# Side-chain replacements in a nanobody against a YegP family protein

Our starting design is a nanobody that lies across helices and strands of its target, a YegP family protein from a Flavobacteriales bacterium. Every structure and outcome here is a computed prediction, untested by experiment.

Target: MSTFELFRDTNNDLCFQLKTASGKVLLTSEGFESKAEAEEAIERAVSLAPEARSYERSRSEEGHGFTLQSYDGEIVATGELFATTGERDKAIEAVKDNAEEAEVVGYDR

Starting nanobody: QVQLVESGGGLVQAEGSLRLSCLVSGDAVSKRMMGWYRQAPGKQREFVARIISDGKTNYADSVRGRFTISKDNSKKTLYLQMGSLQPEDTAVYYCRLQTFDGYWGQGTQVTVSS

Numbering runs sequentially along each chain, with no antibody scheme. The binder's CDR3 loop reaches between the target helix carrying E39 and the strand carrying V104. CDR1 and CDR2 lie along that helix, while CDR2 and the framework also meet target E100. Each round makes one replacement in the best design so far, which we call the reference.

## Round 1: F100N

The F100N variant is predicted to bind far less strongly than the reference. In CDR3, F100 nestles among target L6, K35, A38, E39, I42, V104, V105 and G106. With asparagine, the binder cannot be placed reliably, probably because a small polar group fills this largely nonpolar pocket poorly.

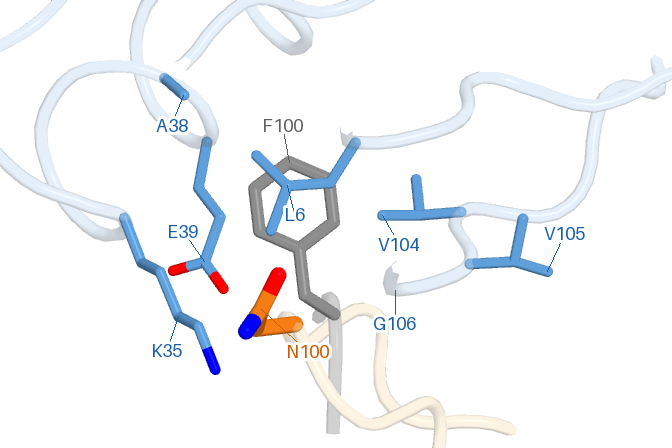
F100N laid onto the earlier design's pose, with the old side chain gray, the new one orange, and target L6, K35, A38, E39, V104, V105 and G106 blue. Here and below, any dashes link polar atoms that lie close in one sampled model; some don't hold up in repeat predictions, and the text doesn't count them.

## Round 2: I52D

According to the model, I52D greatly decreases binding. I52, in CDR2, rests against target E43, and the variant has no dependable pose. Aspartate plausibly gives up nonpolar packing while bringing a negative charge beside a glutamate.

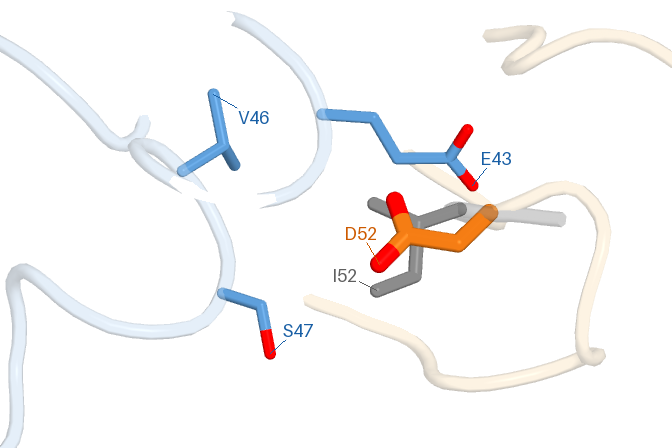
I52D with target E43, V46 and S47.

## Round 3: D54A

Computationally, the binder carrying D54A binds comparably to the reference. D54 in CDR2 only grazes target E43, and alanine makes no lasting contact. Binder K56 loses its hydrogen bond to target S47 at little apparent cost. We keep the starting design.

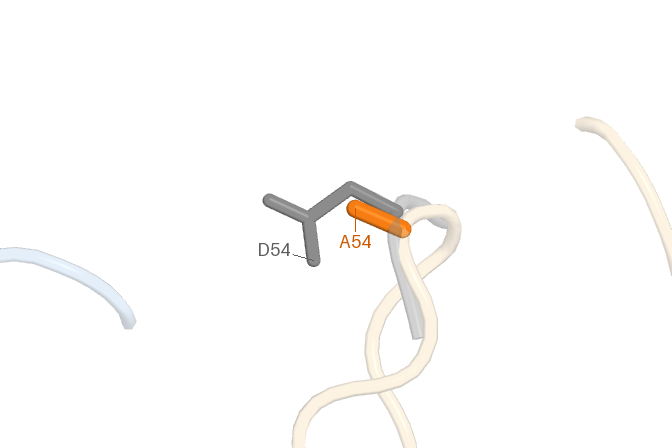
D54A, with no target residue near enough to draw.

## Round 4: Q98V

The Q98V variant is expected to bind much less strongly. Q98 in CDR3 lies against target V104 and hydrogen-bonds to its backbone. Valine's side chain cannot make that bond, which may be why no convincing complex emerges.

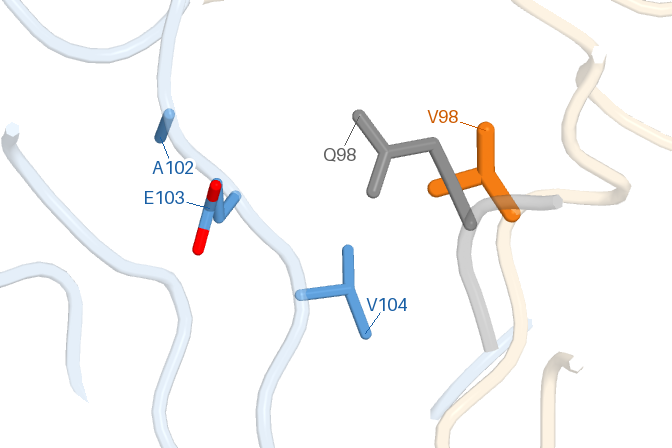
Q98V with target A102, E103 and V104.

## Round 5: S53E

For S53E, predicted binding falls far below the reference. S53 in CDR2 hydrogen-bonds to target E43 through both backbone and side chain. The variant's placement is uncertain, but a longer, acidic side chain would likely crowd and repel that partner.

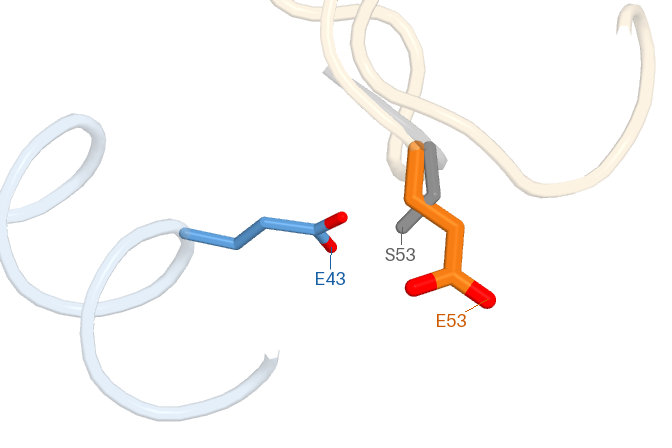
S53E with target E43.

## Round 6: I52R

In the model, I52R sharply decreases binding. Isoleucine's contact with target E43 gives way to an unsettled pose, even though arginine could in principle pair with glutamate. Since both charges fare badly, this position seems to prefer nonpolar packing.

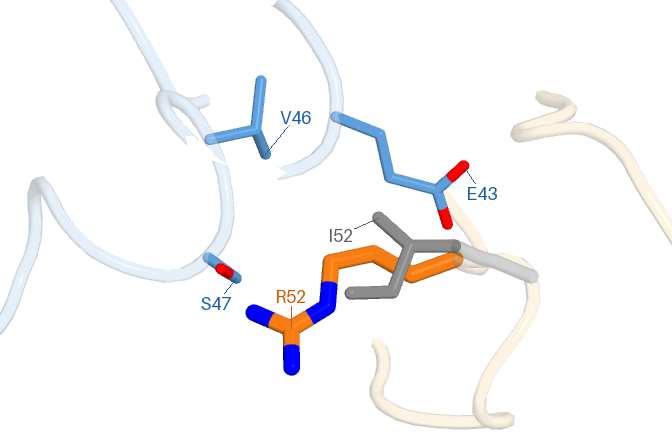
I52R with target E43, V46 and S47.

## Round 7: T99F

Computationally, T99F compares very unfavorably with the reference. T99 in CDR3 leans on target E39, and with phenylalanine there is no trustworthy pose to inspect. The ring may simply be too large.

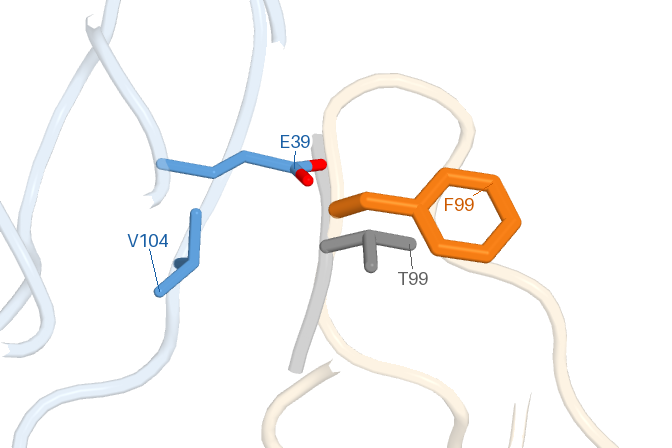
T99F with target E39 and V104.

## Round 8: N58G

The N58G variant is expected to bind more strongly, and it becomes the reference. N58 in CDR2 sits against target E100, which glycine hardly reaches. The backbone of binder Y59 gains a hydrogen bond to E100, while binder R50 loses its bonds to the backbone of target A99, E100 and A102. Removing a side chain may let this region settle differently, although the contacts alone do not show why the trade pays.

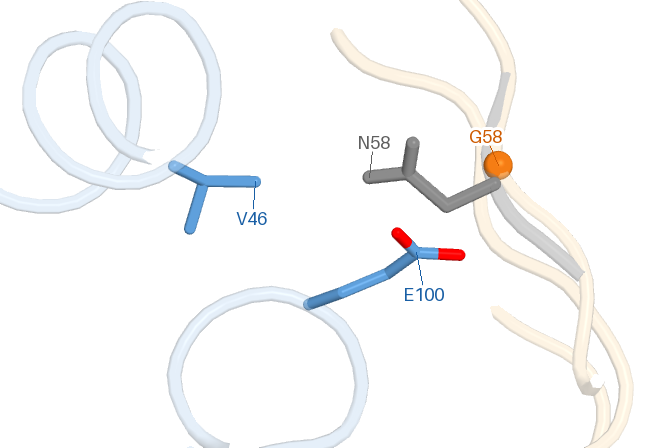
N58G with target V46 and E100.

## Round 9: I52L

With I52L, predicted binding is stronger than the reference, so we carry it forward alongside N58G. Isoleucine meets only target E43, whereas leucine also reaches V46 and S47. The two are equal in size, so moving the branch outward seems to fit the helix better.

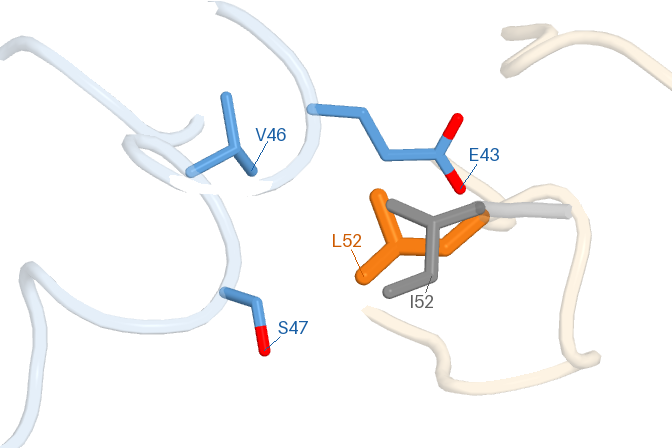
I52L with target E43, V46 and S47.

## Round 10: T99K

According to the model, T99K greatly decreases binding. Threonine rests on target E39, but lysine merely brushes E39 and V104, forming no salt bridge. Binder F100 loses its backbone hydrogen bond with target G106, and binder W104 its bond to target E103. As with phenylalanine, extra bulk here may displace CDR3.

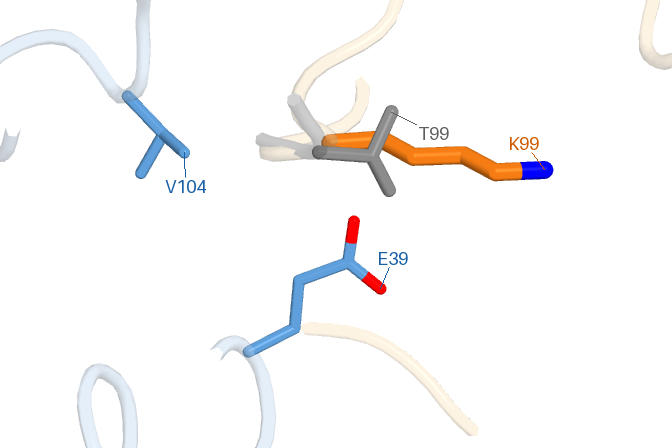
T99K with target E39 and V104.

## Round 11: R50Y

Computationally, the binder carrying R50Y fares far worse than the reference. By now R50 in CDR2 lies against target V46 and E100. Tyrosine leaves the pose unresolved, perhaps because a rigid, neutral ring cannot replace a flexible, positive side chain beside this acidic patch.

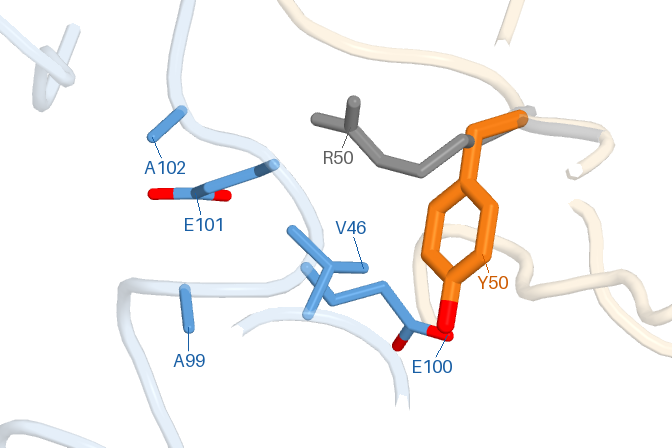
R50Y laid onto the earlier design's pose, with target V46, A99, E100, E101 and A102.

## Round 12: Y59R

The Y59R variant is expected to bind more strongly, and the replacement joins N58G/I52L in the reference. Going into this round, Y59 in CDR2 only skims target E100. R59 hydrogen-bonds to it, but through its own backbone, so the side chain's role is unclear. Added positive charge near an acidic surface may help.

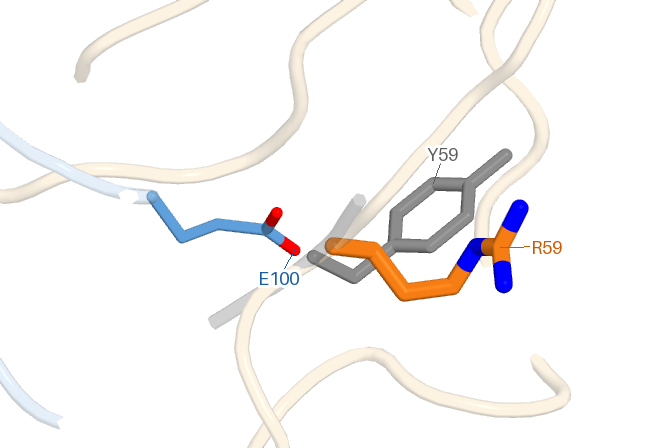
Y59R with target E100.

## Round 13: F100I

The F100I variant is predicted to bind less strongly than the reference. Isoleucine keeps the backbone hydrogen bonds to target E39 and G106 and still touches L6 and K35, but loses the packing against A38, E39, I42, V104 and V105. It apparently underfills the pocket.

Elsewhere, binder K56 gains a hydrogen bond to target S47. Against that, binder D101 loses its salt bridge to target K35, binder W104 its hydrogen bond to target E103, and binder R45 its contact with target M1.

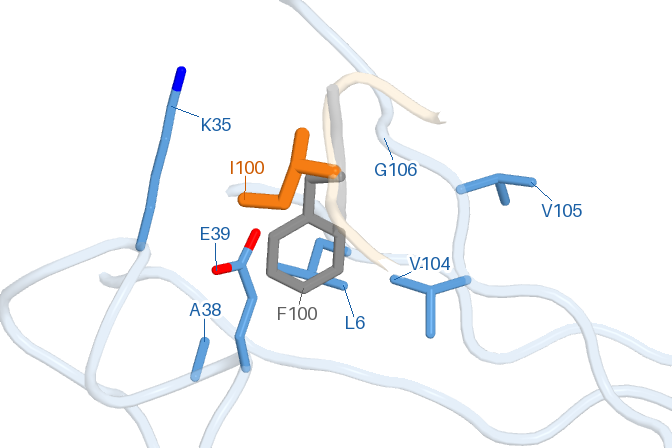
F100I with target L6, K35, A38, E39, V104, V105 and G106.

## Round 14: F100P

In the model, F100P severely decreases binding. Of the ring's target contacts, proline keeps only L6 and E39. The backbone hydrogen bonds vanish too, which fits proline's constrained shape and missing amide hydrogen. Binder Q98 and W104 also lose hydrogen bonds to target A102 and E103, and binder R50 loses its packing against target E100.

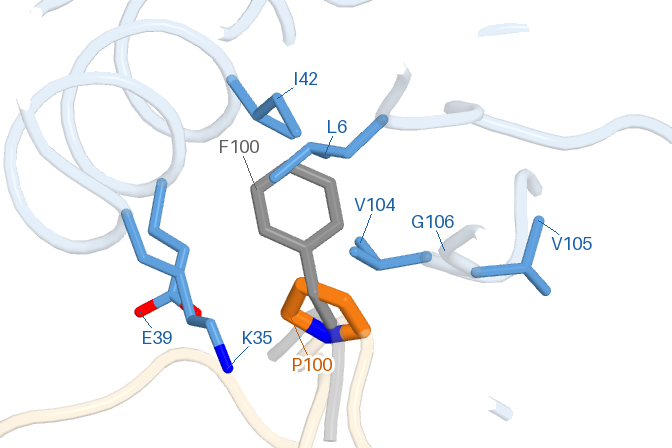
F100P with target L6, K35, E39, I42, V104, V105 and G106.

## Round 15: Q98I

Computationally, Q98I binds far less favorably than the reference. Isoleucine still touches target V104, but loses glutamine's hydrogen bond, which by now goes to the backbone of target A102. Together with valine, this suggests that packing alone is insufficient here.

The disturbance also spreads. Binder M33 loses its bond to target E43 and its contact with V46, and binder Y37 loses its bond to the backbone of target E101. Binder K56 gains a bond to target S47, but binder D54 comes close to the like-charged target E43.

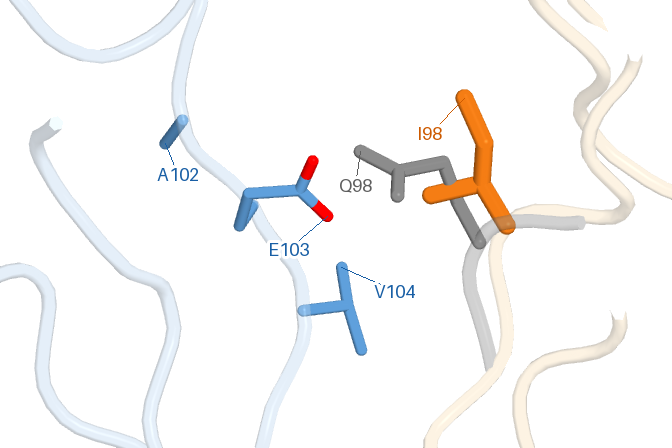
Q98I with target A102, E103 and V104.

## Round 16: L52F

The L52F variant is expected to bind much less strongly. In the current reference, leucine lies against target V46 and S47, and phenylalanine adds E43. Yet binder M33 loses its backbone hydrogen bond to E43, and binder R50 trades its packing and salt bridge with target E100 for a bond to that residue's backbone. The ring may win its extra contact by pushing its neighbors out of place.

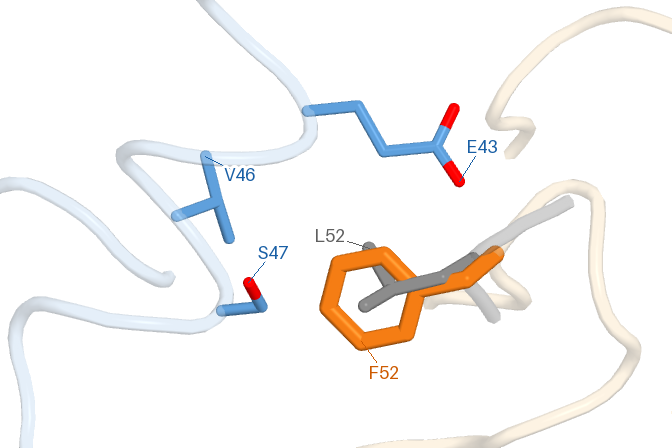
L52F with target E43, V46 and S47.

## The final design: N58G/I52L/Y59R

The best design carries N58G/I52L/Y59R, all in CDR2. It is predicted to bind far better than the start, with a confidently modelled interface.

Final nanobody: QVQLVESGGGLVQAEGSLRLSCLVSGDAVSKRMMGWYRQAPGKQREFVARILSDGKTGRADSVRGRFTISKDNSKKTLYLQMGSLQPEDTAVYYCRLQTFDGYWGQGTQVTVSS

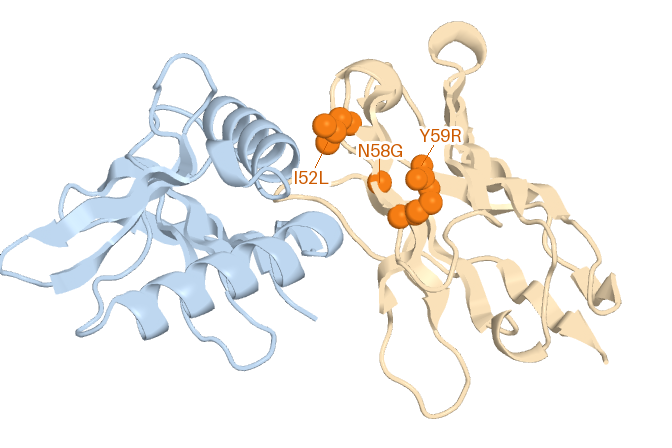
The whole final complex, with the target pale blue, the binder pale orange, and the replacements N58G/I52L/Y59R as orange spheres.

So what does this target want? In CDR3, the predictions favor an aromatic F100 filling the pocket between helix and strand, its backbone free to bond with target E39 and G106. Beside it they favor a compact T99 and a Q98 that can hydrogen-bond to the target backbone. Binder R32, R96 and D101 form salt bridges with target E39, E103 and K35, respectively, though no round tests them.

In CDR2, they favor a medium-sized aliphatic leucine at 52, a small hydrogen-bonding serine at 53, and R50, G58 and R59 around target E100. Position 54 tolerates alanine.

They disfavor charge or an aromatic ring at 52, glutamate at 53, tyrosine at 50, branched nonpolar residues at 98, bulk at 99 and smaller residues at 100. Although much of this site is acidic, the predictions favor positive charge only where the side chain also appears to fit.